The target was an SRPBCC domain-containing protein from bacteria.

Target sequence: MVDVTTSVARLPNQANRPDRCPPRKCCGTSRKPGSRLSPDCKLMISREFIIRTNPVDINASNEVVWTVLTDIEKYGEWNPFTSKIRTDFAIGSPVNLLVRMGPIKFGITERLCAFENPCLIAWEKRFGAHWLLFAKREQHLEHVDNTSCRYYNIDKLTGLLAPIVYCCFAGYMRRGFNDVAKGLKMQAEAI

Starting binder sequence: GDDLDDDDLSEEEKAAMLKLQDKYGDVIAKLAKKAAKKAEKKAAKAAEEDPELGEPFSMEVDPPKNPTMRKMVKFQANLLEVLNYLN

Modelled complex:
Amino acid sequence: MVDVTTSVARLPNQANRPDRCPPRKCCGTSRKPGSRLSPDCKLMISREFIIRTNPVDINASNEVVWTVLTDIEKYGEWNPFTSKIRTDFAIGSPVNLLVRMGPIKFGITERLCAFENPCLIAWEKRFGAHWLLFAKREQHLEHVDNTSCRYYNIDKLTGLLAPIVYCCFAGYMRRGFNDVAKGLKMQAEAI
Amino acid sequence: GDDLDDDDLSEEEKAAMLKLQDKYGDVIAKLAKKAAKKAEKKAAKAAEEDPELGEPFSMEVDPPKNPTMRKMVKFQANLLEVLNYLN
Repeated sequence: MVDVTTSVARLPNQANRPDRCPPRKCCGTSRKPGSRLSPDCKLMISREFIIRTNPVDINASNEVVWTVLTDIEKYGEWNPFTSKIRTDFAIGSPVNLLVRMGPIKFGITERLCAFENPCLIAWEKRFGAHWLLFAKREQHLEHVDNTSCRYYNIDKLTGLLAPIVYCCFAGYMRRGFNDVAKGLKMQAEAI
Repeated sequence: GDDLDDDDLSEEEKAAMLKLQDKYGDVIAKLAKKAAKKAEKKAAKAAEEDPELGEPFSMEVDPPKNPTMRKMVKFQANLLEVLNYLN
């Protein structure tokens, strides 16, 4: 069993939380093999493992940045994390992605779950069952003024496998998502 | 210097990865082998039913020079193979 408390909640995922009462040790209790779900497993399944970008100020409007985010034919020009994307941007439909996580490049199909022009695009994936592993990625554009906006990305992992997936990939994802934000800024500001 | 270690990972992240590889590497490798066989079968069936849907799960790995990093990356790739099967 992966130690859920190691790297996850200590620094970036605790922004603005008071230092009051970090999560208690709820683990250390052994359970008989064969139990469907222990109390510790149920707690771990509900815990969110979050990867956030640093917010990036972009000297282009929401609408201009949205045009870059939705111009799927040009993703390879600016997006080092997702070099190819195929989607019709209909809620519930597939989003086919070619993703790079460090030295690994792979294809994955997710489901579009939010498309709110010009503020939010989100997609999600269930691996097996929702309790086993669920990932949701949201890309947000906050309005600042008529010529500028702020971009940030949040990816949340939940389920029994989330701790090991987070431990394995969160570093790549964090760096990759920040690279996306930089590429998006450069591409949008060049218009 | 000459070490082409993956700059995307901190030393803390590398240490955590080594622990996971040590504990779960063999199990995940076995599961990934099974998952790869099943993925090939599923892709072949999908191509028969709809040729436009017949693209299999694909993964490319650019192996690092450092042997320890190669093991870590292999573990990560194996885990992705298992996750892909869970689709």

All structures and binding outcomes described here were computed predictions rather than measurements.

## Mutant 1: E13L+L20Y+Y24L

The starting binder was the first template, meaning the best design so far. In its first helix, E13 formed a salt bridge with target R174, L20 touched target I164 and C167, and Y24 had no stable partner. The outcome was a predicted loss of binding. The binder shifted, L13 met target P163 and C167, and neither Y20 nor L24 engaged. Losing the charge pair or the leucine's packing may have been responsible.

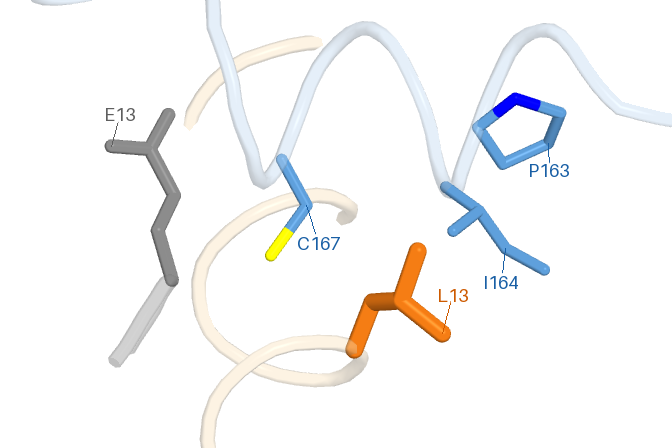
E13L near target P163, I164 and C167, with the old binder overlaid on the new pose (old side chain gray, new orange, target residues blue). Only one of the repeated predictions is pictured each time, with dashes for its possible hydrogen bonds; only those that persist from model to model count as bonds in the text.

## Mutant 2: E60D+Q76F+A77V

Binder E60 held target K105 through a backbone hydrogen bond and a salt bridge, Q76 hydrogen-bonded to target C168 and Y172, and A77 grazed target I104. Predicted binding moved sharply downward. No reliable complex emerged, so the contacts could not identify a cause.

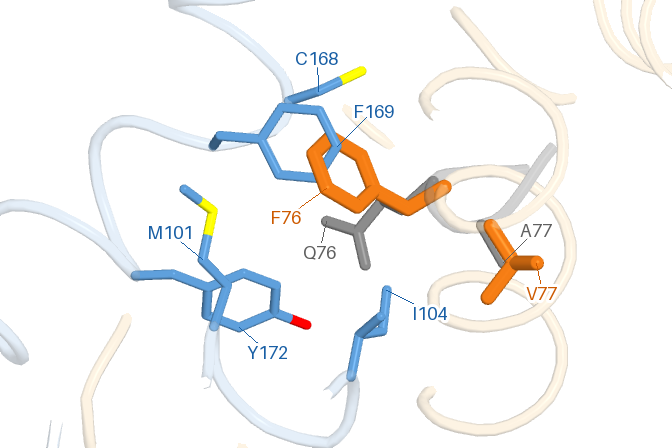
Q76F+A77V overlaid on the template's pose, near target I104, C168, F169 and Y172.

## Mutant 3: D8T

Binder loop residue D8 rested against target Y172 and R175. Modelled binding held steady, and the edit was not kept. T8 retained only the Y172 contact, suggesting that a negative charge was dispensable here.

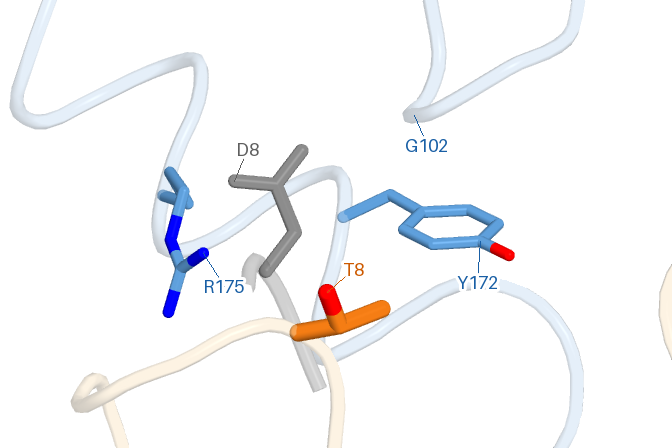
D8T beside target G102, Y172 and R175.

## Mutant 4: E13Y+L20R+Q76V+N87W

Binder E13, L20 and Q76 contacted the target's helical stretch from I164 to R174, while N87 hydrogen-bonded to target K125. The outcome was a large loss of predicted binding. The binder could not be placed with confidence. Removing three polar anchors while putting a charge beside a nonpolar patch plausibly contributed.

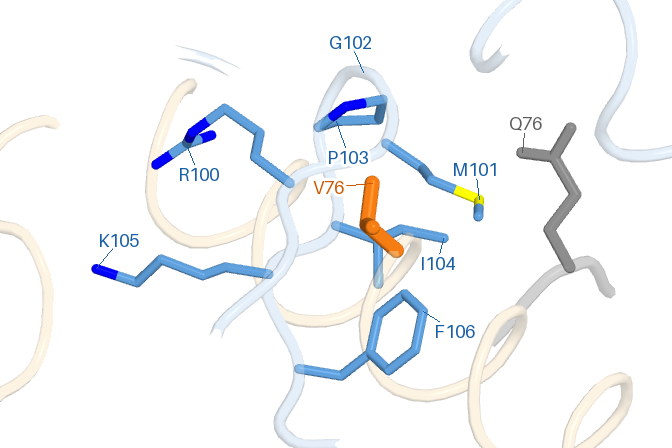
Q76V overlaid on the template's pose, with target R100 through F106.

## Mutant 5: S58G+Q76F+L80V

The backbone of binder S58 paired with target G107. In the binder's third helix, Q76 met target C168, F169 and Y172, and L80 met target I104, F106 and F169. The predicted direction of binding was upward, and this mutant became the template.

F76 kept the glutamine's neighbors and added target M101 and I104, while V80 still touched F106 and F169. G58 made only light contact, and binder F57 moved from target F106 toward K84, R86 and L97. Broader nonpolar packing probably outweighed the lost hydrogen bonds. Since Q76F also appeared in mutant 2, the accompanying edits evidently mattered.

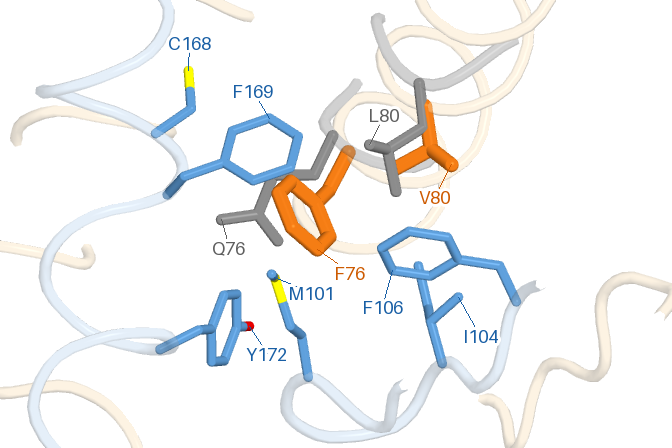
Q76F+L80V among target M101, I104, F106, C168, F169 and Y172.

## Mutant 6: F76Q

Binder F76 spanned target M101, I104, C168, F169 and Y172. With glutamine restored, computed binding deteriorated against the template. Q76 regained its hydrogen bonds but did not reach M101 or I104. Alongside binder G58 and V80, the aromatic ring apparently filled this space better.

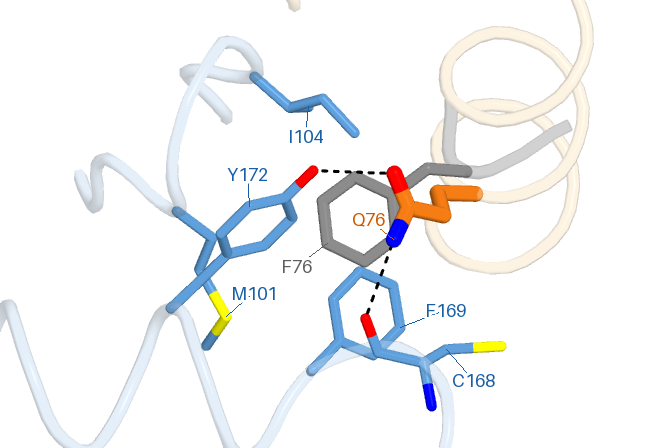
F76Q among target M101, I104, C168, F169 and Y172.

## Mutant 7: F57Y+M59V+F76Q

Binder F57 lay across the target's strands around K84, R86 and L97, M59 touched target F106, and F76 sat between target I104 and F169. The outcome was a loss of modelled binding. Y57 moved toward target K105 and hydrogen-bonded to it, V59 kept F106, and Q76 bonded to the target's C168 backbone. F76Q was already unfavorable alone, leaving the other edits' effects uncertain.

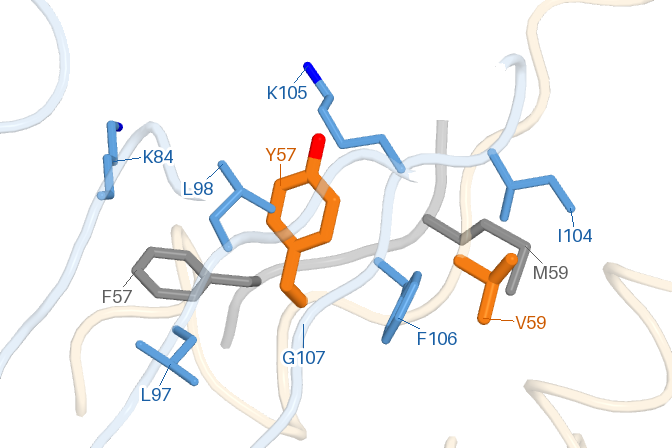
F57Y+M59V near target K84, L98, K105 and F106.

## Mutant 8: L83A

L83, in the binder's third helix, nestled against target F127, V165 and F169. Predicted binding went downward. A83 kept F127 and made a backbone hydrogen bond to target K125, but the binder shifted and its E13 lost target R174. The leucine's bulk probably helped seat the helix.

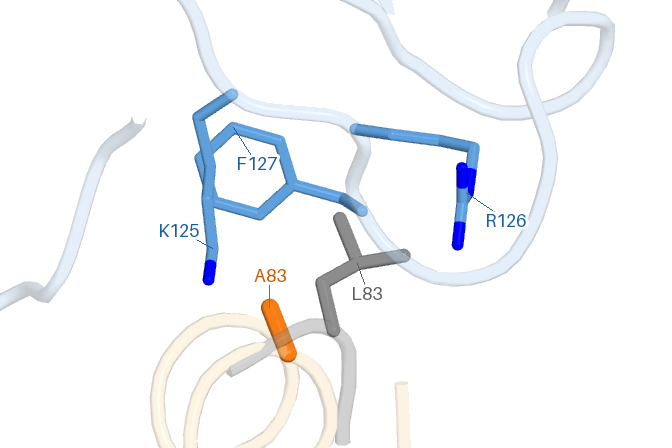
L83A near target K125, R126 and F127, with the old binder overlaid on the new pose.

## Mutant 9: D8E+S10D+F57Y

Binder D8 contacted target G102, Y172 and R175, S10 brushed R175, and F57 covered the patch around target L97. Expected binding deteriorated greatly relative to the template. In an altered pose, E8 lost the hydrogen bond to G102, D10 remained marginal, and Y57 only skimmed target G107. The tyrosine hydroxyl may have suited that patch poorly, although it was not tested alone.

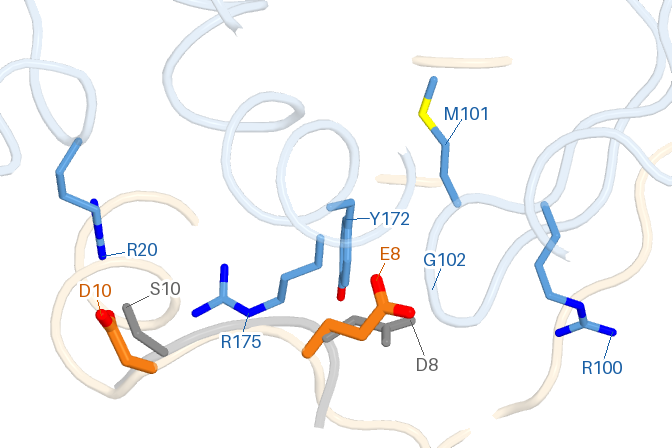
D8E+S10D near target G102, Y172 and R175.

## Mutant 10: D6E+D8E+F57Y+L86N

Binder D6 and D8 both contacted target Y172, F57 lay on the target's strands, and L86 touched target F127 while pairing with the G128 backbone. The outcome was a large predicted loss of binding. With no dependable pose, the cause stayed unresolved, although D8E+F57Y was shared with mutant 9.

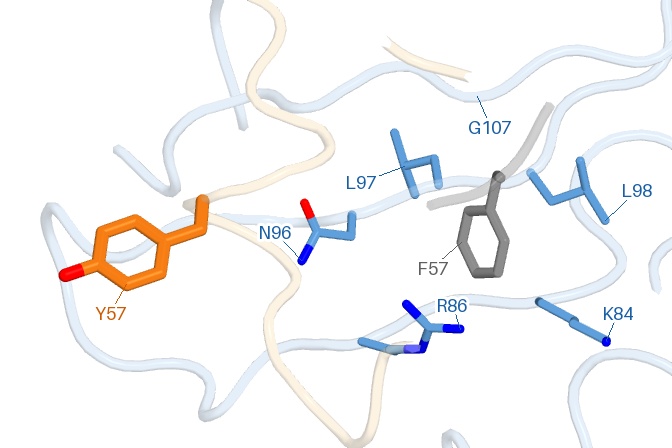
F57Y overlaid on the template's pose, near target K84, R86, L97 and L98.

## Mutant 11: L9V

Binder loop residue L9 lay against target G171 and Y172. The direction of computed binding was downward. V9 reached only Y172, and binder L20 lost target C167. Valine was probably too short to cover this part of the target helix.

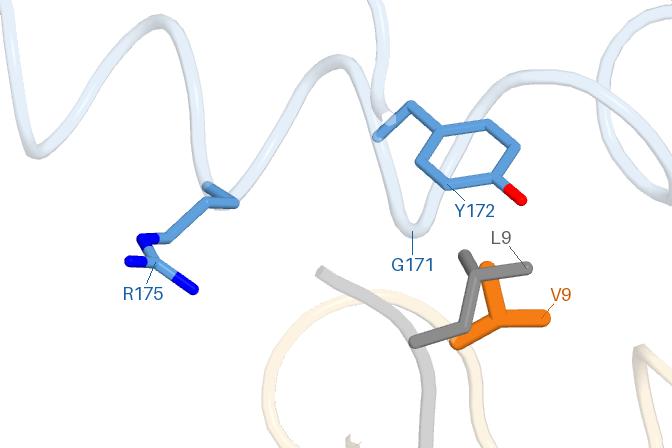
L9V beside target G171, Y172 and R175.

## Mutant 12: P56F

P56, in the binder's second helix, had no lasting contact with the target. Predicted binding improved over the template, and the edit was carried forward. F56 spread over target K84, I85, R86, N96, L97 and L98, partly replacing binder F57. Binder D50 and E55 gained salt bridges to target R86 and K84, respectively. The ring likely suited this strand surface, and removing proline may also have freed the backbone.

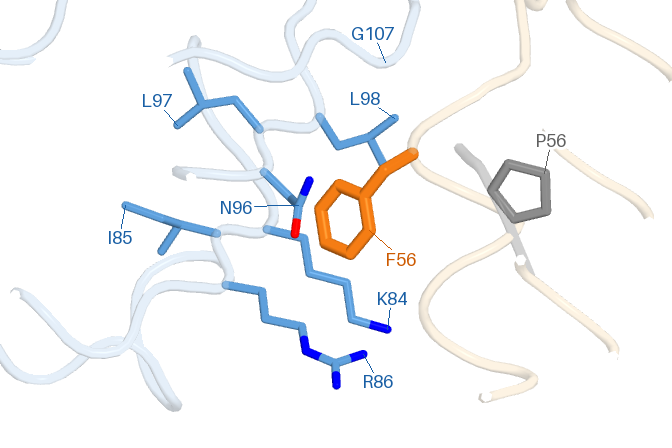
P56F against target K84 through R86 and N96 through L98.

## Mutant 13: D6E+M17I+E55W+M69R

Binder D6 grazed target G102 and Y172, M17 touched target C168, E55 formed a salt bridge with target K84, and M69 had no regular partner. The outcome was a loss of expected binding. E6 and R69 did not engage, and I17 kept C168. W55 lay against target K84 and L98, both of which binder F56 lost, suggesting that tryptophan competed with its neighbor as well as removing a charge pair.

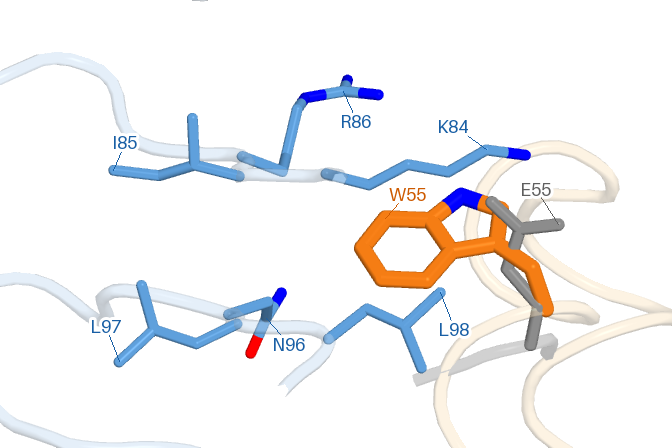
E55W near target K84, R86 and L98.

## Mutant 14: D5V+L9Y+F56H

The backbone of binder D5 hydrogen-bonded to target R175, L9 touched target G171 and Y172, and F56 covered the strand patch. Modelled binding moved downward. V5 met Y172, and Y9 hydrogen-bonded to the target helix. H56 bonded to target G107 and T109 but left most of the patch, and binder D50 lost target R86. The new polar contacts apparently did not repay the lost packing.

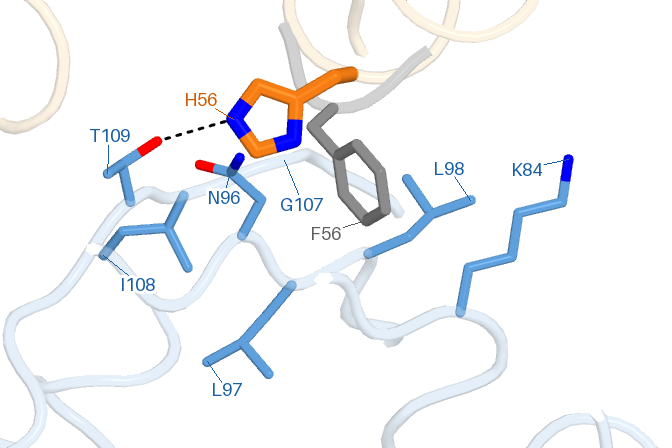
F56H near target N96, G107, I108 and T109.

## Mutant 15: M17I+F76Q+V80L+E81L

Binder M17 touched target C168, F76 and V80 shared target I104 and F169, and E81 had no persistent contact. Predicted binding improved over the template, which this mutant replaced.

I17 reached target C167 as well as C168, and Q76 hydrogen-bonded to the C168 backbone and target Y172. L80 kept the valine's partners, L81 stayed unengaged, and binder M59 and V73 gained target I104. Because F76Q was unfavorable beside V80, the larger L80 may have compensated for the missing ring, but no edit could be credited alone.

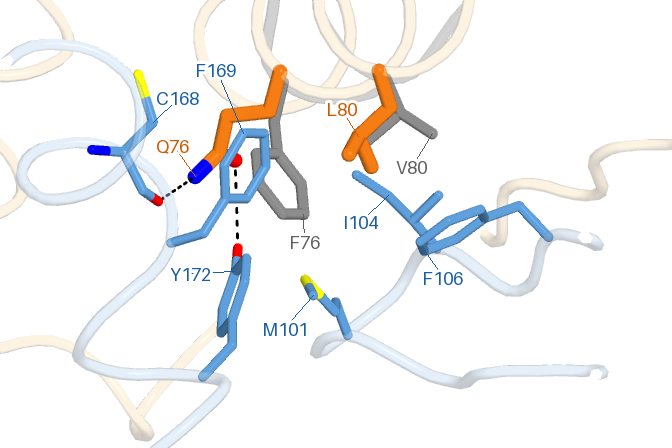
F76Q+V80L among target I104, F106, C168, F169 and Y172.

## Mutant 16: E52I

E52, in the binder's second helix, only brushed target R86. The outcome was no real change in predicted binding, and the template was retained. I52 was equally peripheral, which probably explained the tolerance, although binder F56 lost a backbone hydrogen bond to target I108.

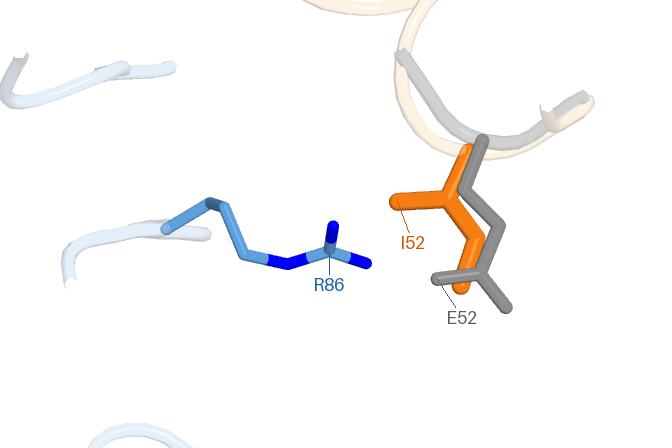
E52I beside target R86.

## What the predictions favored

Mutant 15 was the best design, with far better predicted binding than the start. Positions 76 and 80 had reverted, so its net edits were M17I+P56F+S58G+E81L.

Final binder sequence: GDDLDDDDLSEEEKAAILKLQDKYGDVIAKLAKKAAKKAEKKAAKAAEEDPELGEFFGMEVDPPKNPTMRKMVKFQANLLLVLNYLN

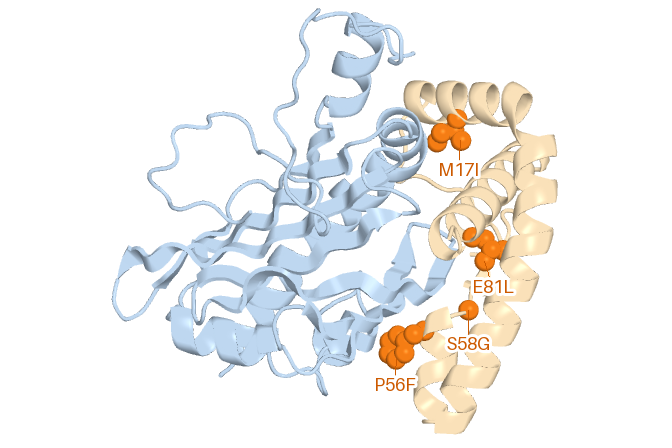
The final complex, with the target pale blue, the binder pale orange and side chains that differ from the start as orange spheres.

On the target's strands, the predictions favored phenylalanine at binder position 56, with acidic D50 and E55 pairing with target R86 and K84. The backbones of binder G58, E60 and D62 paired with target G107, K105 and P103, while nonpolar M59 and V61 covered target I104.

Along the target's helical stretch, the favored binder offered leucine at 9, aliphatic side chains at 17 and 20, and glutamate at 13 facing target R174. Its third helix placed leucines at 79, 80 and 83 against a nonpolar surface including target F106, F127 and F169. Binder position 76 depended on context: phenylalanine was preferred beside V80, whereas the best design combined glutamine with L80.

The predictions disfavored shortening binder L9 or L83. Mutants containing F57Y, F56H or E55W, or replacing E13 and L20, also fared worse, though these edits were tested only in combinations. D8T and E52I were tolerated without predicted benefit.